# Mutating a nanobody against a NarL/FixJ family response regulator

A threonine, flanked by alanines on the face of a helix, offers both a hydroxyl and a methyl group in the middle of the site studied here. It belongs to the target, a DNA-binding NarL/FixJ family response regulator from Actinomycetes, and the binder is a nanobody. All structures and binding effects described here are computed predictions rather than measurements.

The target sequence, which may represent a single domain, is: MRGKGPSSAVAVHVAVVDPLPMFQQGVATVLAAAGYAVEEPADVLAWVRRDSRVVVLLTLGGEREWDLLGQLRGKEPAPAVIALLEEGAPVGLGVRAVRAGARSVLWRQVTAGALRRTVDATVDGQAVLPSVVAAALAAGTPTTAGRQSRLSEEQLSWLRRLAVGVTVAQLADDVGYSERAMYRLLHAVYQEMGVRTRVQAIMQAQDSGWLRPETGGPTAGPPGRG

The starting nanobody is: EVQLVESGGGVVQPGGSLRLSCAASGFTFSDHVMYWYRQAAGIERELIASIYSDGSLYYVDSVKGRFTISRDNSENTMYLQMNSLRAEDTGLYYCAALIRSGSPSRVYKIYWGQGTLVTVSS

Predicted structure:
């Protein structure tokens, strides 16, 4: 139940950040009918500084919106963000959205009922995720940038060493391969990752969270990540 | 001041027809999407039909083929022609308008009429 203090009820404010006016209008219809104060802010980063409770519906259509999600996470206090992904998006994008700061994830092909339930739950402090995204988070699945299970622990250690400035020649010497063999082995790693250069491989691995050190020897479990 | 006034409700037998009207004022009617909602006793208000400024229409499945939404922009009036009425169509019928205002940031507000009662009784 909303409404407290003086006779004016305090509305929960919802920002809709999406490039399509018809989608914005459909969302606004559903949520305004449910009692939410719906806005299309020109600058959502400034908008979230208001003194009211806020929720941001953010369609993740490109790099700018992914950057915006990260910037919203950095706000104090951080607003609740519902990430919207296109129908058919890989499950790993949903995982990435949650790890980047989204509280809830919806496919953009959403019914009015599902939209309203998700906003209600998010306002109440809960997270709503498609079941496949929740399952992938529970399994520790990395982002869609790559699959951690495709590279061996040894191959990941090579990338970690390269990322801190070890040269290929030094790496080869350290692990007991000729430099020619090391280049061939690293080429196979790059090919598995879908990139062509050492710099690209390091950047992708860093973006995927693969460059964090392992916790230790055979008795250590995998590192936890939220 | 935005005002929406419904009329045309009444008592009708199953299979009968009614025409609801919604007179609108206080905004540029032709620029805005208009809605009909229905509320049966003990149930949340549900959207049943929409008419957009470009003439696009939406109907919920339960009324498709029986109800026709239309608008007359010269009279600032929206209509709902309801044919082949059933007992399940009994309820309060509300018109609604979603008004967008402000620049460069936009704010949405939904306005409601008072409702007009439709009773379909055998």

Residues are numbered sequentially along each chain, without an antibody numbering scheme. In the starting model, the threonine, target Thr29, meets binder Tyr35 and Leu98. Its helix also presents Met22, Gln25, Ala28, Ala32 and Ala33 to the nanobody. Beside the helix, the binder's CDR3 loop pairs with a target strand running from Val38 to Glu40, while binder Glu44 forms a salt bridge with target Arg116. Each round mutates the running best, initially this starting design, and is judged against it.

## Round 1: Tyr35→Trp

Tyr35→Trp, in CDR1, is predicted to bind far worse. The tyrosine lies against target Thr29 and hydrogen-bonds to it, whereas the tryptophan variant has no reliable placement on the target. The larger indole ring may not fit so close to the helix, and the mutation is dropped.

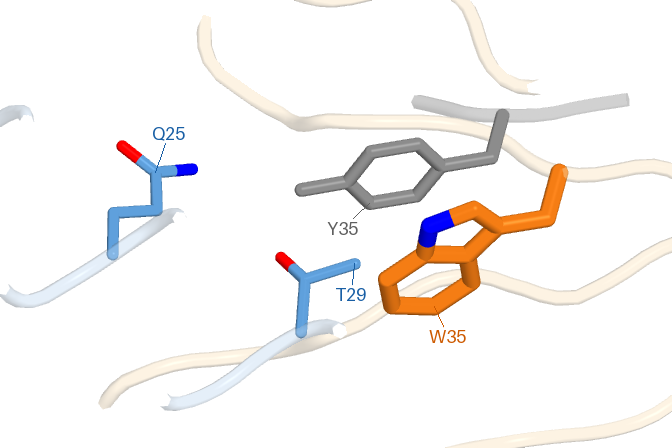
Tyr35→Trp near target Gln25 and Thr29, with the old side chain in gray, the new one in orange and target residues in blue. Throughout, dashed lines are the polar contacts of just the one model drawn; the text goes by what most predictions agree on, which may be fewer bonds.

## Round 2: Val33→His

With Val33→His in CDR1, the nanobody is predicted to bind about as well as before. Valine rests against target Gln25, and histidine hydrogen-bonds to it instead, while binder Tyr108 gains contact with the same glutamine. Trading nonpolar packing for a polar interaction appears to be an even exchange, so the starting design remains the running best.

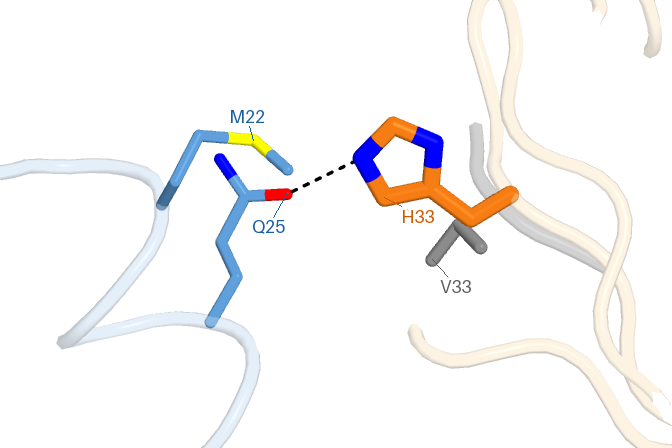
Val33→His with target Met22 and Gln25.

## Round 3: Tyr108→Leu

The CDR3 mutation Tyr108→Leu gives a design predicted to bind much worse. Tyr108 links the two halves of the site, touching target Ala28 on the helix and Val38 on the strand, and its backbone hydrogen-bonds to that of Val38. Leucine could in principle keep the backbone bond, yet no dependable complex emerges. This suggests that the tyrosine side chain itself matters, and it is retained.

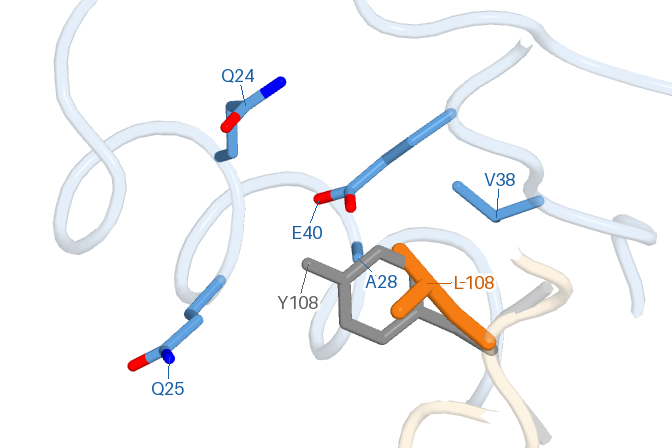
Tyr108→Leu among target Gln24, Gln25, Ala28, Val38 and Glu40.

## Round 4: Arg106→Tyr

Arg106→Tyr, also in CDR3, is predicted to bind better. Arginine engages target Glu40 through backbone hydrogen bonding, packing and a salt bridge. Tyrosine gives up the salt bridge but preserves the rest, so a positive charge seems dispensable at this position.

In the resulting design, target Glu40 also forms a salt bridge with binder Arg100, and binder Tyr108 both touches it and hydrogen-bonds to it. These partners may compensate for the arginine, although the contacts at position 106 alone do not explain the gain. The variant becomes the running best.

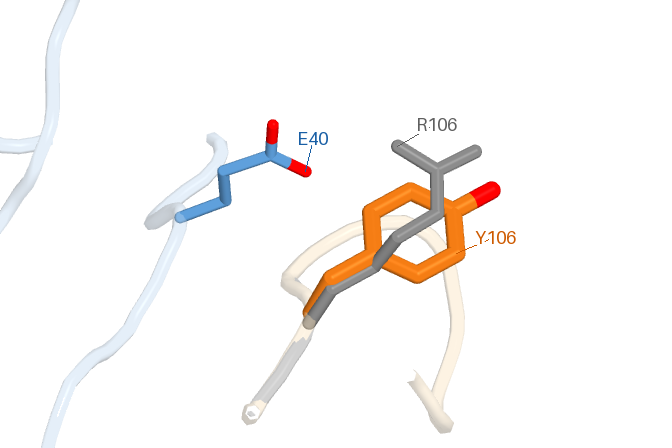
Arg106→Tyr beside target Glu40.

## Round 5: Val33→Ala

After Val33→Ala in CDR1, the design is predicted to bind worse. In the running best, the valine only grazes target Gln25, and alanine does the same. The contacts therefore offer no clear reason for the loss, and the mutation is not carried forward from this round.

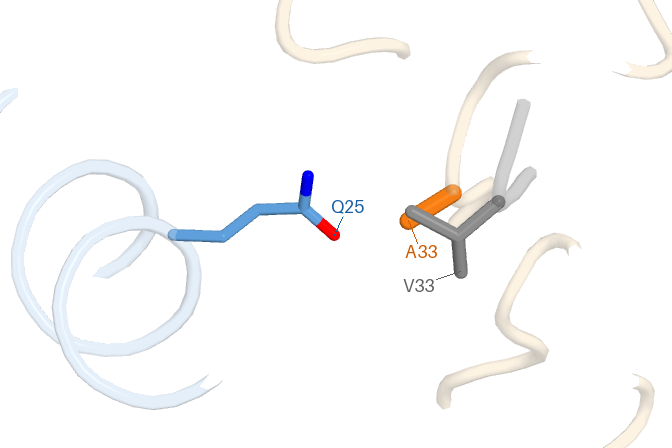
Val33→Ala beside target Gln25.

## Round 6: Ser105→Leu + Tyr108→Lys

The CDR3 pair Ser105→Leu + Tyr108→Lys is predicted to bind far worse. Binder Ser105 sits against target Pro41 and hydrogen-bonds to the backbone of Ala42, in the loop following the strand. Binder Tyr108 spans target Ala28, Val38 and Glu40. With both replaced, the nanobody cannot be positioned with confidence. Leucine has no hydroxyl and lysine no ring, so either could be responsible, and neither is kept.

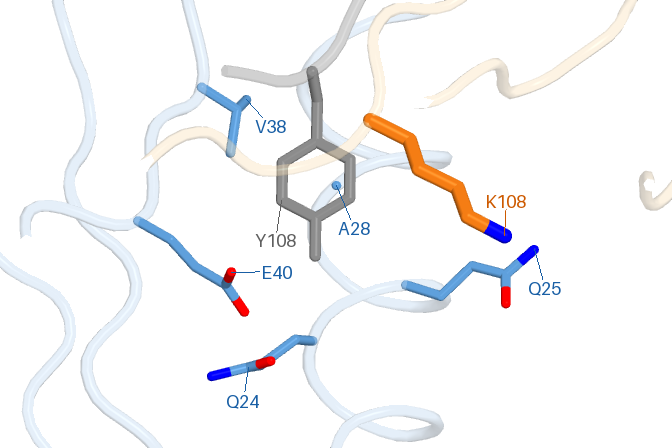
Tyr108→Lys, with the variant laid onto the earlier design's pose, near target Gln24, Gln25, Ala28, Val38 and Glu40.

## Round 7: Ile110→Asn

A nanobody carrying Ile110→Asn, late in CDR3, is predicted to bind much worse. Isoleucine covers target Ala32 and Ala33, but the asparagine variant has no well-defined binding mode. Alanine methyl groups give an amide nothing to hydrogen-bond with, which probably makes it costly to bury here. Ile110 stays.

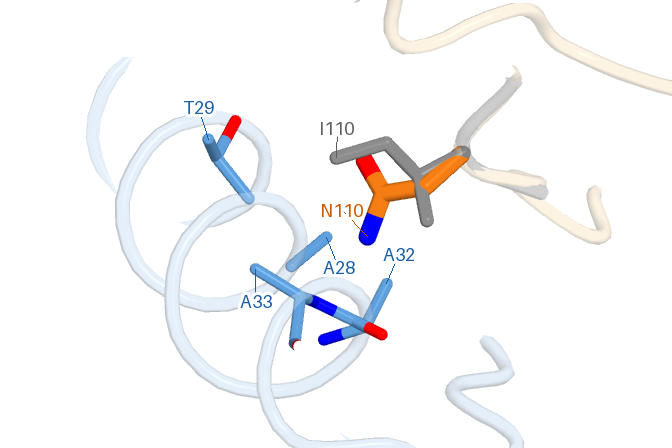
Ile110→Asn, superimposed on the earlier design's pose, with target Ala28, Thr29, Ala32 and Ala33.

## Round 8: Ile110→Arg

Ile110→Arg is likewise predicted to bind far worse, and is discarded. The isoleucine's packing against target Ala32 and Ala33 again gives way to an uncertain complex. Arginine is long and charged, whereas asparagine is short and neutral, so their shared outcome suggests that this patch needs a nonpolar partner.

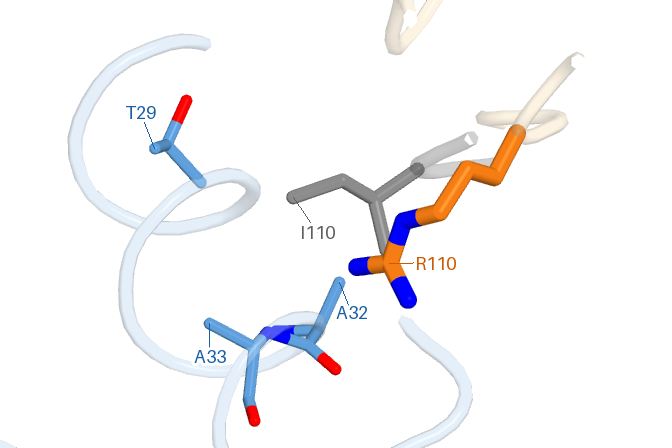
Ile110→Arg near target Thr29, Ala32 and Ala33.

## Round 9: Tyr108→Leu

Tyr108→Leu, now made in the design containing Tyr106, is once more predicted to bind much worse. Here the tyrosine touches and hydrogen-bonds to target Glu40 in addition to its contacts with Ala28 and Val38, and the leucine variant finds no trustworthy placement. The nearby ring at binder position 106 apparently cannot stand in for it. The running best is unchanged.

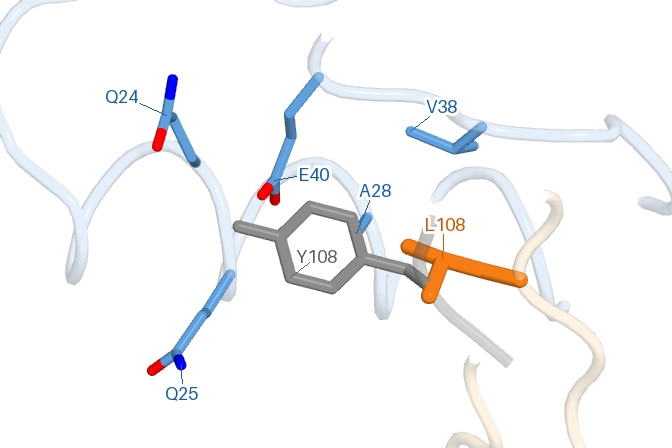
Tyr108→Leu with target Gln24, Gln25, Ala28, Val38 and Glu40.

## Round 10: Arg100→His + Val107→Lys

Together, Arg100→His + Val107→Lys in CDR3 yield a design predicted to bind far worse. Beforehand, Arg100 forms a salt bridge with target Glu40 and Val107 lies against target Glu39. Afterwards, the model is too uncertain for contacts to be assigned. Histidine, shorter and mostly uncharged, is unlikely to preserve the bridge. Lysine might complement Glu39, but it replaces a β-branched residue well suited to strand geometry. The two effects cannot be separated, and both mutations are dropped.

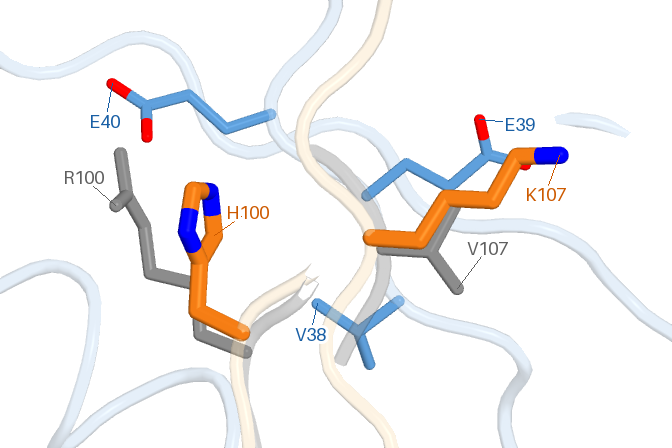
Arg100→His + Val107→Lys along target Val38, Glu39 and Glu40.

## Round 11: Tyr35→Ser

Tyr35→Ser, in CDR1, is predicted to bind far better. The tyrosine's packing and hydrogen bond with target Thr29 disappear, and serine hardly reaches that residue. Other binder residues take over: in the framework, Tyr37 hydrogen-bonds to the backbone of Thr29 and Leu47 settles against the threonine, while Tyr108 gains contact with target Gln25.

A plausible reading is that the large ring holds the helix away from the framework, and that removing it allows a closer fit. This agrees with the tryptophan result and illustrates how a residue with good contacts of its own may obstruct better ones. Ser35 joins Tyr106 in the running best.

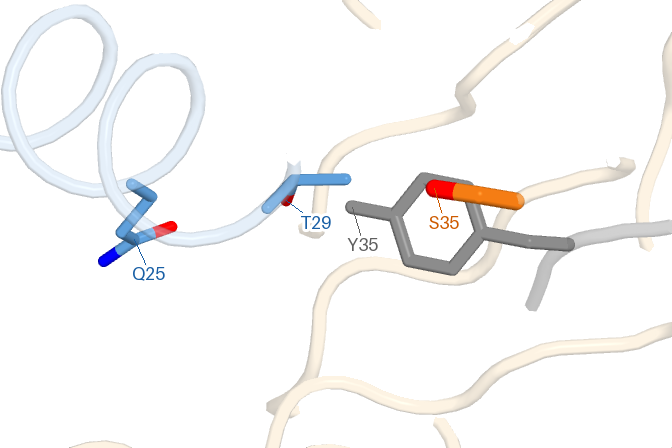
Tyr35→Ser near target Gln25 and Thr29.

## Round 12: Phe29→Leu + Val33→Ala

With Phe29→Leu + Val33→Ala in CDR1, the nanobody is predicted to bind better. Binder position 29 makes no consistent contact with the target as either residue, and alanine at position 33 touches target Gln25 as valine does. The visible change is nearby: binder Ser53, in CDR2, now hydrogen-bonds to Gln25 through both backbone and side chain, while binder Tyr108 loses contact with that glutamine.

Val33→Ala alone is unfavorable in round 5, but the design now contains both Ser35 and Leu29. The smaller side chain might let Ser53 approach, or the leucine might reshape CDR1, so neither mutation can be credited individually. Both are carried forward.

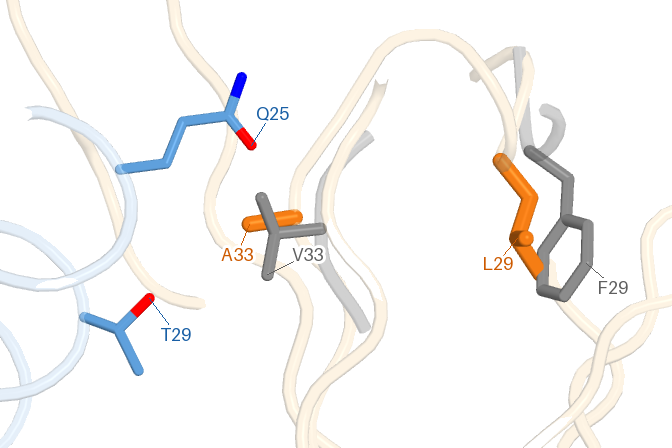
Binder Phe29→Leu + Val33→Ala with target Gln25 and Thr29.

## Round 13: Leu98→Tyr

Leu98→Tyr, at the start of CDR3, is predicted to bind much worse. Leucine nestles among target Gln25, Ala28 and Thr29. Tyrosine keeps the latter two, exchanges Gln25 for Ala32 and hydrogen-bonds to the backbone of Thr29, but binder Leu47 loses its contact with the threonine. The added bulk probably disturbs the fit against the helix by more than a hydrogen bond can repay. Leu98 is retained.

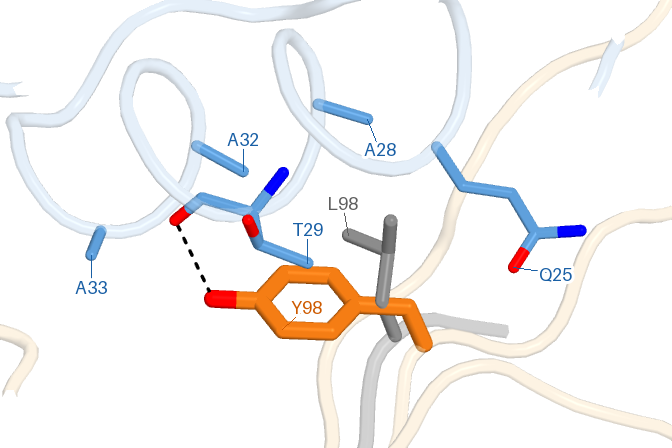
Leu98→Tyr among target Gln25, Ala28, Thr29, Ala32 and Ala33.

## Round 14: Ser35→Ile

The CDR1 mutation Ser35→Ile produces a design predicted to bind far worse. Isoleucine presses against target Thr29, which serine merely brushes, so more direct contact again brings no advantage. With tyrosine, tryptophan and isoleucine all disfavored, limited space is the simplest inference, although the serine hydroxyl could also play a part. Ser35 remains.

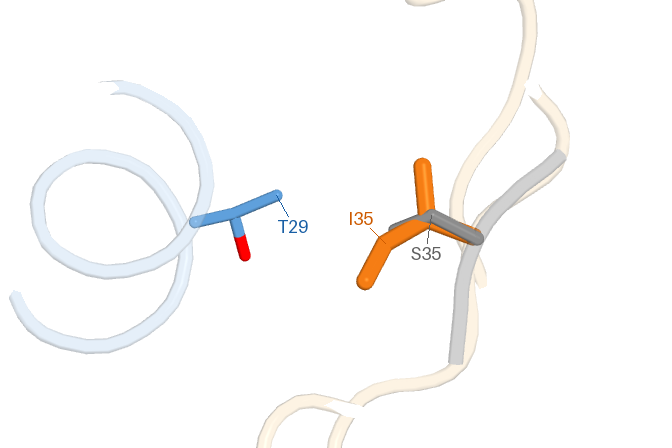
Ser35→Ile beside target Thr29.

## Round 15: Ser105→Asn

Ser105→Asn, in CDR3, leaves predicted binding essentially unchanged. Asparagine preserves the hydrogen bond to the backbone of target Ala42 but no longer touches Pro41, and binder Pro104 loses contact with Ala42. The packing against this loop may thus contribute little while the hydrogen bond survives. The running best keeps its serine.

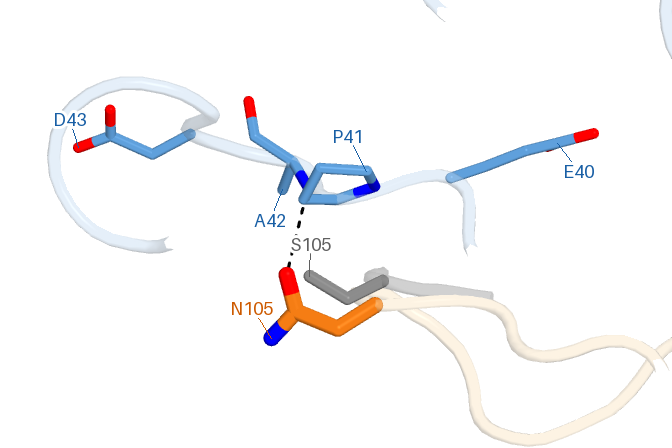
Ser105→Asn near target Glu40, Pro41, Ala42 and Asp43.

## Round 16: Ser105→Trp + Tyr108→Arg

The combination Ser105→Trp + Tyr108→Arg, in CDR3, is predicted to bind far worse. No credible bound arrangement replaces the serine's contacts with target Pro41 and Ala42 or the tyrosine's with Ala28, Val38 and Glu40. The outcome matches every other replacement of Tyr108, but the bulky tryptophan may contribute as well. Neither mutation is adopted.

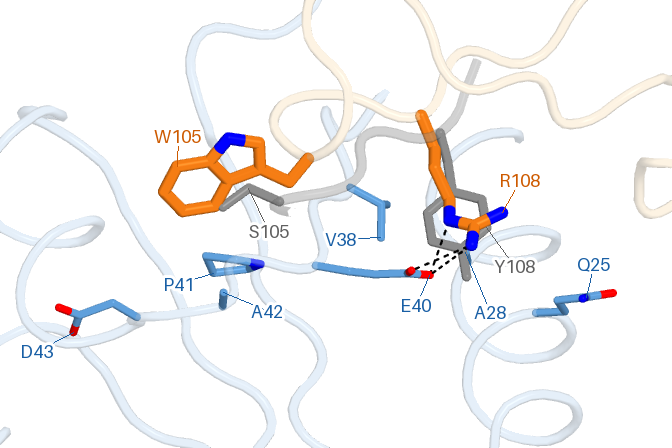
Ser105→Trp + Tyr108→Arg with target Gln25, Ala28, Val38 and Glu40 through Asp43.

## The final design

The best design overall is that of round 12, which carries Phe29→Leu + Val33→Ala + Tyr35→Ser + Arg106→Tyr. It is predicted to bind far better than the starting nanobody, and its interface is modelled with confidence.

Its sequence is: EVQLVESGGGVVQPGGSLRLSCAASGFTLSDHAMSWYRQAAGIERELIASIYSDGSLYYVDSVKGRFTISRDNSENTMYLQMNSLRAEDTGLYYCAALIRSGSPSYVYKIYWGQGTLVTVSS

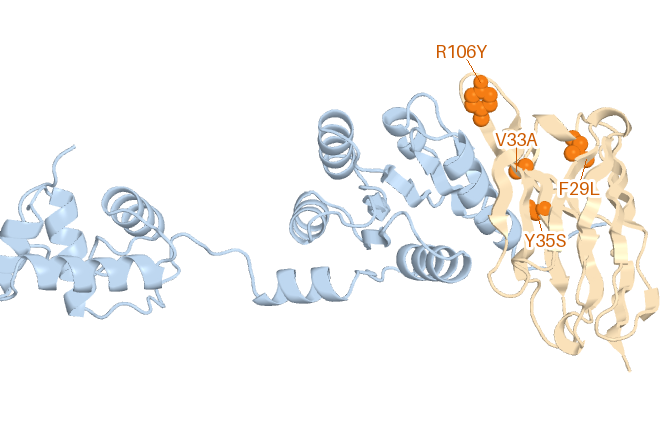
The whole final complex, with the target in pale blue, the binder in pale orange and side chains that differ from the start as orange spheres.

## What this target wants from a binder

Along the target helix, the predictions favor a close fit with compact side chains. A small residue at binder position 35, here serine, appears to let Tyr37 and Leu47 reach target Thr29 alongside binder Leu98. Target Ala32 and Ala33 suit nonpolar cover, supplied by binder Ile110 with help from Trp112. Toward the other end of the helix, binder Tyr52, Ser53 and Asp54 gather around target Met22 and Gln25. Alanine at binder position 33 is supported only in combination with Leu29 and Ser35.

Along the target strand, the predictions favor backbone pairing through tyrosines at binder positions 106 and 108, the latter also reaching the helix. Binder Arg100 and Val107, tested only as a pair, are best retained opposite target Glu40 and Glu39, and position 105 accepts a small hydrogen-bonding residue, either serine or asparagine. The changes to avoid, by these predictions, are added bulk at binder positions 35 and 98, a polar or charged residue at 110, and loss of the tyrosine at 108.